# Editing a minibinder against a Campylobacter monooxygenase

Our target is the antibiotic biosynthesis monooxygenase from Campylobacter.

Target sequence: MKFMKSVILPCVAAINLCAGEPVVNFFELTNAPGKFENFKELGEENIVNSLEKERGTLAMMCVSRVDDENSHFVFEIYADEAAYEAHRQTPHFRAYIEQSKDLVVRKEFIKIKNLISLSKSAFAG

Starting binder: DEEKEAEEFFNDFMPVFKKRKNLGLSGKLTPEAKAEVNREFAAVFKKHGLVAVSMFAVDGPRQ

Computed backbone of the complex, before any changes:
């Protein structure tokens, strides 16, 4: 398995952001067949705790396809890279990752050409 | 294509998100304002063939 860091410009893990800019993640998750309710409970706990407890976590939302309850899109906005890293270190996020690792069978980040610009507009005003 | 569809969704979604965030930051995310914003989110989701997970509240905890 590989890892390609050189294509990450401007050298950020979220890939869509410059230093000091909001981190915006947009990705698709697929839960294992029959596991939607389990995934939903874990995801809700993670989202609720993140929004309540993390000053730098500005948005988190999960939606599902109408025609496939096991297919979800997740939007996350963090104030900056440090806020995103802080989120990943929280007990509730780490618990979510551990408890959901056998429930999530696919995760794919989705590129949006204007993601940084749209994120700045959302928070500039 | 998938990227363009996502971009169209994001263009519809972000104004509603900004409205909710500003209400929250100003302490004006009353139950009535939350219900209005959630209706606006639901309209965006429906337009794009999506549905909010009922236990994934955009607006945080149920309590």
């Amino acid at each position: 398995m590989k890892f390609m860091k050189s294509v990450i410009l401007p050298c950020v893990a979220a890939i869509n952001l410059c230093a000091g800019e909001p981190v915006v993640n947009f990705f698709e998750l697929t839960n294992a067949p029959g596991k939607f309710e389990n995934f939903k409970e874990l995801g809700e706990e993670n989202i609720v705790n993140s929004l309540e407890k993390e000053r730098g976590t500005l948005a988190m939302m999960c939606v599902s396809r109408v025609d496939d309850e096991n297919s979800h899109f997740v939007f996350e906005i963090y104030a900056d890279e440090a806020a995103y890293e802080a989120h990943r270190q929280t007990p509730h996020f780490r618990a979510y990752i551990e408890q959901s690792k056998d429930l999530v069978v696919r995760k794919e980040f989705i590129k949006i050409k204007n993601l940084i610009s749209l994120s700045k507009s959302a928070f500039a005003g | 294509d998938e990227e363009k569809e996502a971009e169209e969704f994001f263009n519809d979604f972000m104004p509603v998100f900004k409205k909710r965030k500003n209400l929250g930051l100003s302490g004006k995310l009353t139950p009535e304002a939350k219900a209005e914003v959630n209706r606006e989110f639901a309209a965006v989701f429906k337009k794009h063939g999506l549905v909010a997970v009922s236990m994934f509240a955009v607006d945080g905890p149920r309590q």

Every structure and binding change here is a computed prediction, not a measurement.

## G49W

We begin with G49W, which puts tryptophan in a binder loop. The starting design, our first reference, has no reliable placement on the target, so we cannot say what the glycine touches.

This edit is expected to hurt, and we leave it behind. The variant's placement is also uncertain, so contacts offer no explanation.

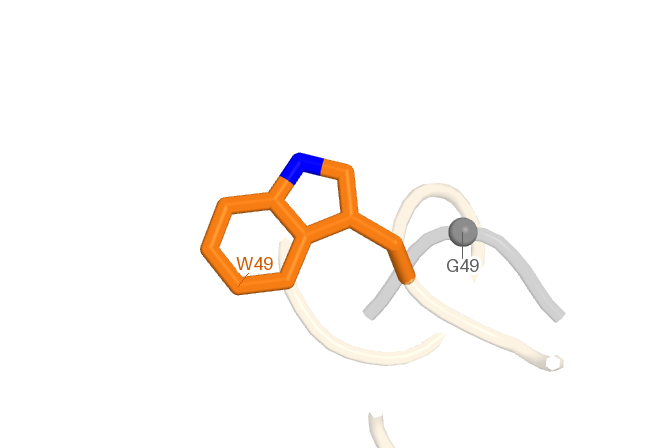
G49W, with the old binder overlaid on the new pose, the old residue gray and the new orange; target residues, blue in close-ups, are too distant to appear. The close-ups each come from a single predicted structure, whose polar contacts are dashed; some don't hold up in repeat predictions, and the text doesn't count them.

## F45L

F45L trades a ring in the binder's second helix for a smaller hydrophobic side chain. The ring's partners are unknown.

Predicted binding stays about the same, so the reference stands. Leucine cannot be located reliably against the target either.

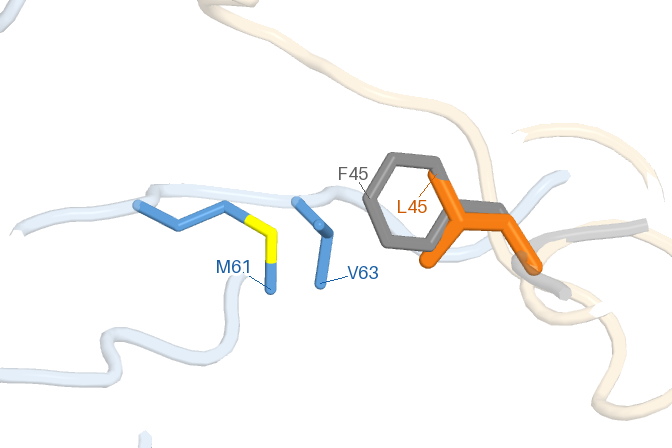
F45L beside target M61 and V63.

## F17M

In the first helix, F17M replaces another phenylalanine, also without assignable contacts, with flexible methionine.

We expect no real difference and keep phenylalanine. With neither design settled on the target, this says little about what the position prefers.

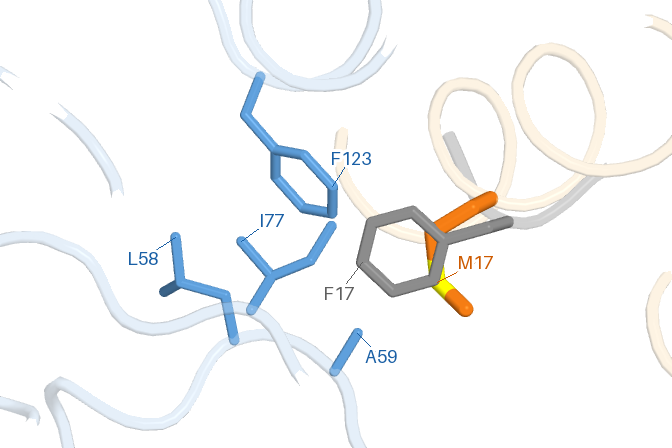
F17M with target L58, A59, I77 and F123.

## A52S

Moving to the binder's strand, A52S adds a hydroxyl to an alanine whose surroundings are uncertain.

The edit is expected to be neutral and is dropped. Serine only grazes target C62 and V63, probably too lightly to matter.

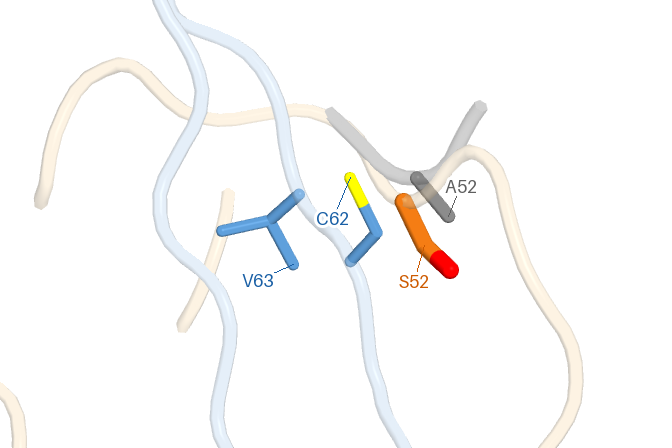
A52S near target C62 and V63.

## F56K

Further along the strand, F56K swaps phenylalanine, again with no dependable contacts, for lysine.

This variant is expected to be a far stronger binder and becomes the reference. K56 lies against target I47, V48 and L51, and its backbone hydrogen bonds to that of target M60. Why would lysine suit a hydrophobic patch? Its long carbon chain may pack there while the charged tip reaches water, letting the strand settle where a rigid ring may not.

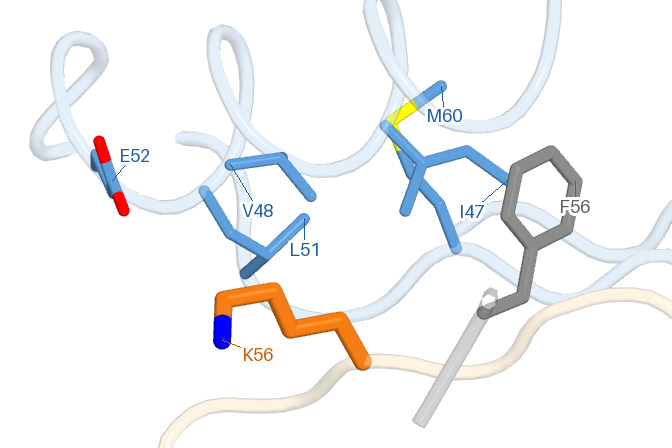
F56K, with the old binder overlaid on the new pose, beside target I47, V48, L51, E52 and M60.

## A52L

With K56 in place, we try A52L. The alanine just brushes target C62 and V63.

The edit is expected to help, and we carry it forward. Leucine rests on target M61, while binder E3 gains contact with target K111. Serine made no difference in the earlier background, so hydrophobic reach may be what counts.

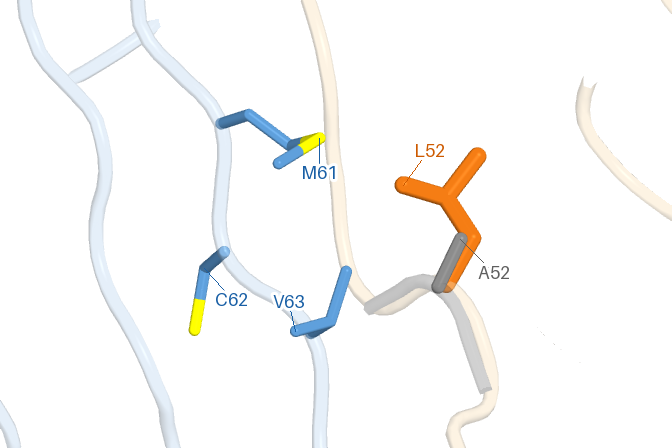
A52L with target M61, C62 and V63.

## N22Y

N22Y puts tyrosine in the first helix, where asparagine makes glancing contact with target G125.

Expected binding hardly moves, and the reference stays. Tyrosine finds no consistent partner, which may be why, although binder K18 gains a hydrogen bond to target S121.

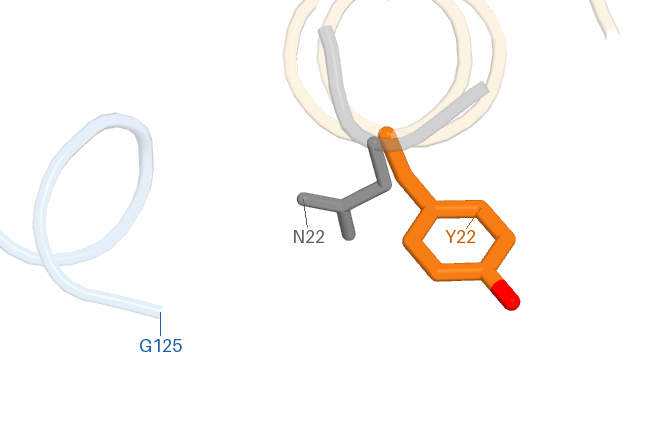
N22Y near target G125.

## Q63I

Q63I changes the binder's terminal residue, which makes a backbone hydrogen bond to target R55.

The prediction is essentially unchanged, so glutamine remains. Isoleucine makes the same bond, which apparently depends little on the side chain.

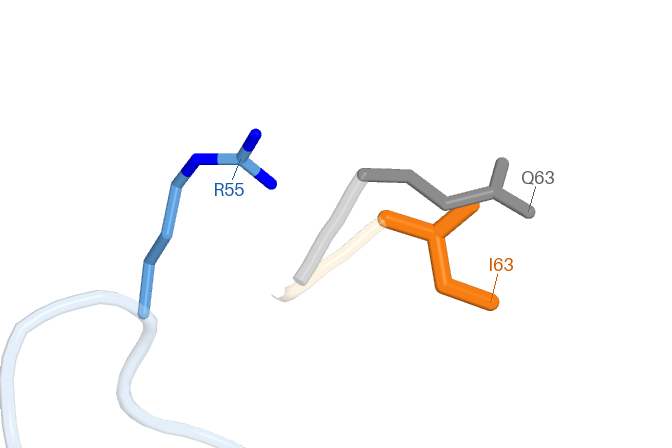
Q63I beside target R55.

## K21I

Back in the first helix, K21I replaces a lysine that leans on target F123.

We expect a much stronger binder, and this becomes the reference. Isoleucine keeps that contact and adds target L58, A59 and I77. A branched, uncharged side chain plausibly suits this hydrophobic cluster better.

Contacts shift elsewhere too: binder A6 gains target F73 and I110, and binder F9 also reaches F73. Binder E2 is no longer near the like-charged target E108, while binder E3 and F45 lose target K111 and M61, respectively. The whole helix may be seated differently.

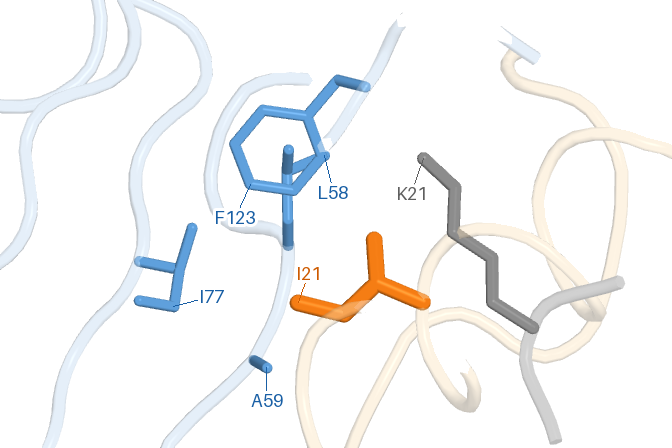
K21I among target L58, A59, I77 and F123.

## E2R

E2R reverses a charge early in the first helix, where glutamate sits near the similarly negative target E28.

Binding is expected to stay level, so we keep E2. Arginine forms a salt bridge with E28 but approaches the positive target R106, and binder E7 loses target I112. We may simply be exchanging one repulsion for another.

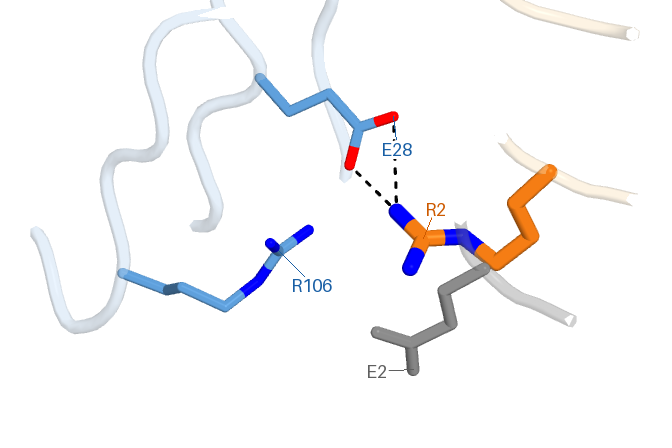
E2R with target E28 and R106.

## K18T

K18T shortens a first-helix lysine that hydrogen bonds to target S121 and lies against both S121 and A122.

Little change is expected, and the reference holds. Threonine has no lasting contact with the target, suggesting that the lysine's interactions contribute little.

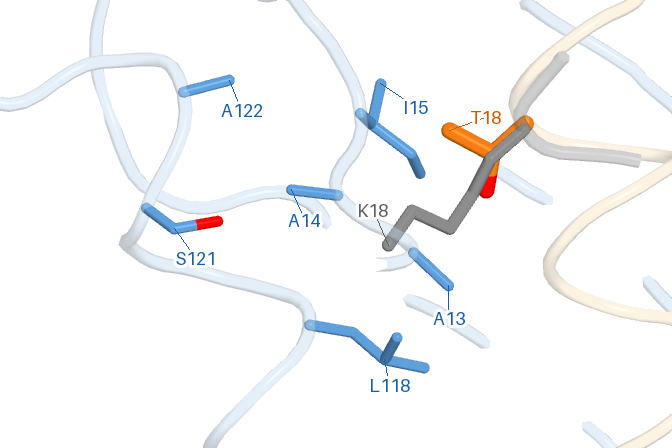
K18T with target residues including L118, S121 and A122.

## L50N

In the strand, L50N substitutes a polar amide for a leucine nestled against target V63, R65 and F73.

This is expected to hurt badly, so leucine stays. The binder no longer has a reliable placement. Asparagine is close to leucine in size, so the likely cause is the loss of a hydrophobic anchor.

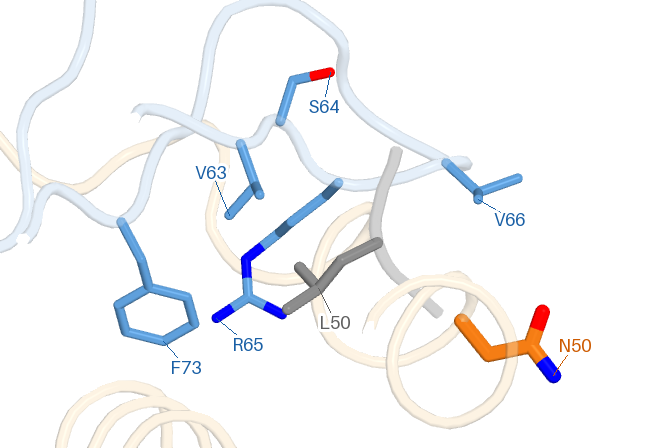
L50N, overlaid on the reference pose, with target V63, S64, R65, V66 and F73.

## V53I

V53I adds one carbon to a strand valine that touches target F36, K40, C62, V63 and S64 and pairs with the backbone of C62.

The variant is expected to bind about equally well, and we retain valine. Isoleucine preserves all those interactions, so there seems to be room for it. Elsewhere, binder I21 loses target F123, and binder N22 loses its hydrogen bond to the backbone of target A122.

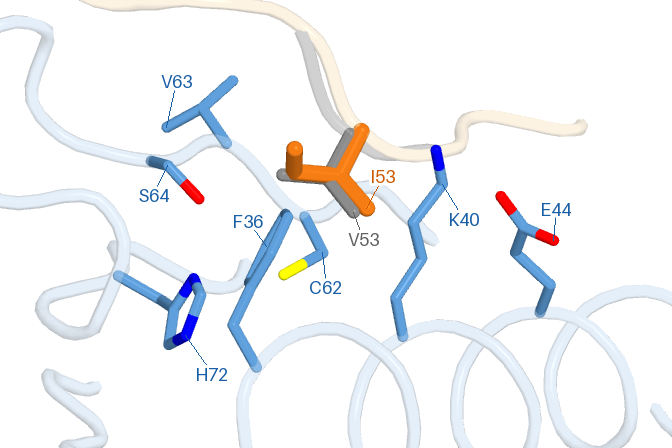
V53I among target F36, K40, E44, C62, V63, S64 and H72.

## E7M

E7M removes a charge from the first helix, where glutamate rests on target I112.

We expect neither gain nor loss, and the reference is unchanged. Methionine only skims target I110 and K111. Binder F9 and L25 pick up target V63 and F123, respectively, while binder K18 loses target A122; these shifts may offset each other.

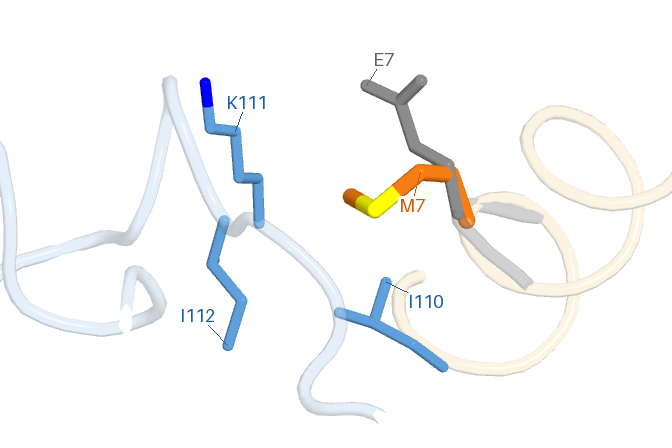
E7M near target I110, K111 and I112.

## M14Y

M14Y brings a ring to the middle of that helix, where methionine contacts target F75, I77 and L118.

Predicted binding is comparable, so methionine stays. Tyrosine touches target V24 and I77, while binder F10, K18 and I21 lose target L118, A122 and F123, respectively. The site seems to tolerate another large side chain without rewarding it.

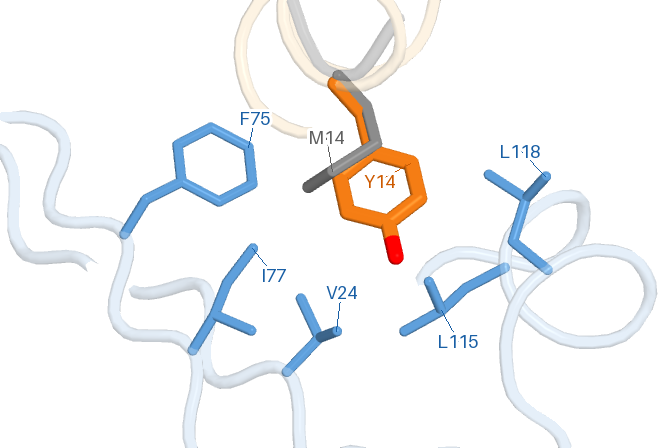
M14Y with target V24, F75, I77, L115 and L118.

## A6M

A6M lengthens a first-helix alanine that sits against target F26, F73 and I110.

The variant is expected to be a weaker binder, and we set it aside. Methionine keeps F73 and I110 but loses F26. Binder E5 also loses its salt bridge with target R65, and binder E7 and F9 lose target I112 and M61. Despite new contacts from binder K18, F45 and V51, the extra bulk probably disturbs this end of the helix.

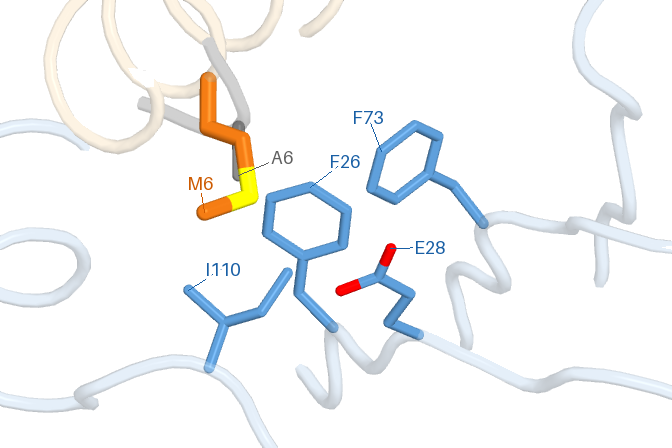
A6M beside target F26, E28, F73 and I110.

## A57F

A57F enlarges a strand alanine that touches target A59.

The edit is expected to hurt, so alanine remains. Phenylalanine still reaches only A59. Binder V51 gains target S64, but binder M14, F17 and I21 lose target I77, M60 and L58, respectively. The ring may crowd the binder's own helix away from the target.

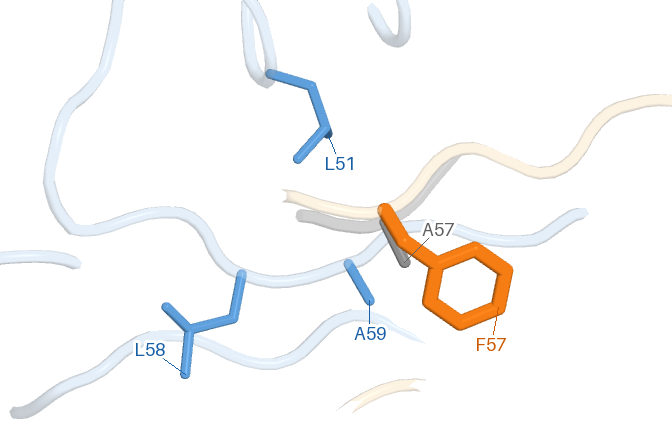
A57F with target L51, L58 and A59.

## F17M in the current reference

We return to F17M, now with the phenylalanine lying across target A59, M60, M61, F75 and I77.

Expected binding is again about the same, and we keep the reference. Methionine holds only A59 and F75. Binder A6, F9 and M14 lose some packing, while binder N22 and S54 gain some and binder E2 forms a salt bridge with target R106. Those gains may compensate.

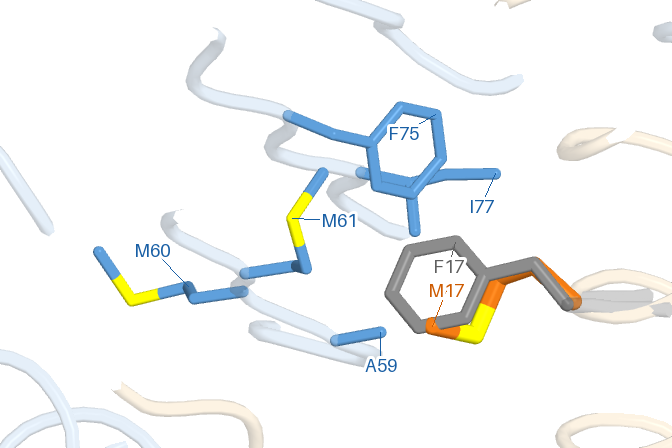
F17M among target A59, M60, M61, F75 and I77.

## F56K, A52L and K21I together

The best design overall carries these three edits and is expected to be a far stronger binder than the start, with a confidently predicted interface.

Final binder: DEEKEAEEFFNDFMPVFKKRINLGLSGKLTPEAKAEVNREFAAVFKKHGLVLVSMKAVDGPRQ

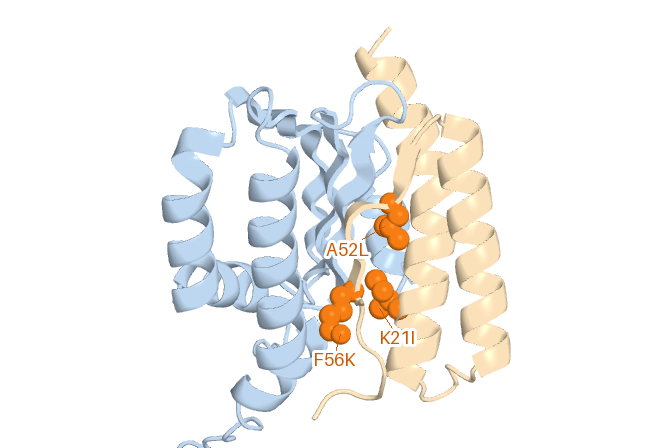
The final complex, with the target pale blue, the binder pale orange and the side chains from K21I, A52L and F56K as orange spheres.

So what does this target want? The predictions favor a binder strand that pairs with the target's backbone. Binder G49, V51, V53, S54, K56 and V58 supply those hydrogen bonds, along target L58 to V66. On this strand they favor hydrophobic L50 and, at 56, a long, flexible lysine against target V48 and L51. Leucine is favored at 52, although its contact with target M61 is not evident in the final complex.

They also favor a helix with a hydrophobic face. Binder A6, F9, F10, F13, M14 and F17 cover the surface around target F26, M61, F73, F75 and I77, and a branched, nonpolar residue at 21 extends that face to target L58 and F123. Binder positions 14 and 17 tolerate the other large side chains tried, while edits at 2, 7, 18, 22 and 63 make little predicted difference.

The predictions argue against a polar residue at binder position 50, bulk in place of the alanines at 6 and 57 and, with less structural evidence, tryptophan at 49.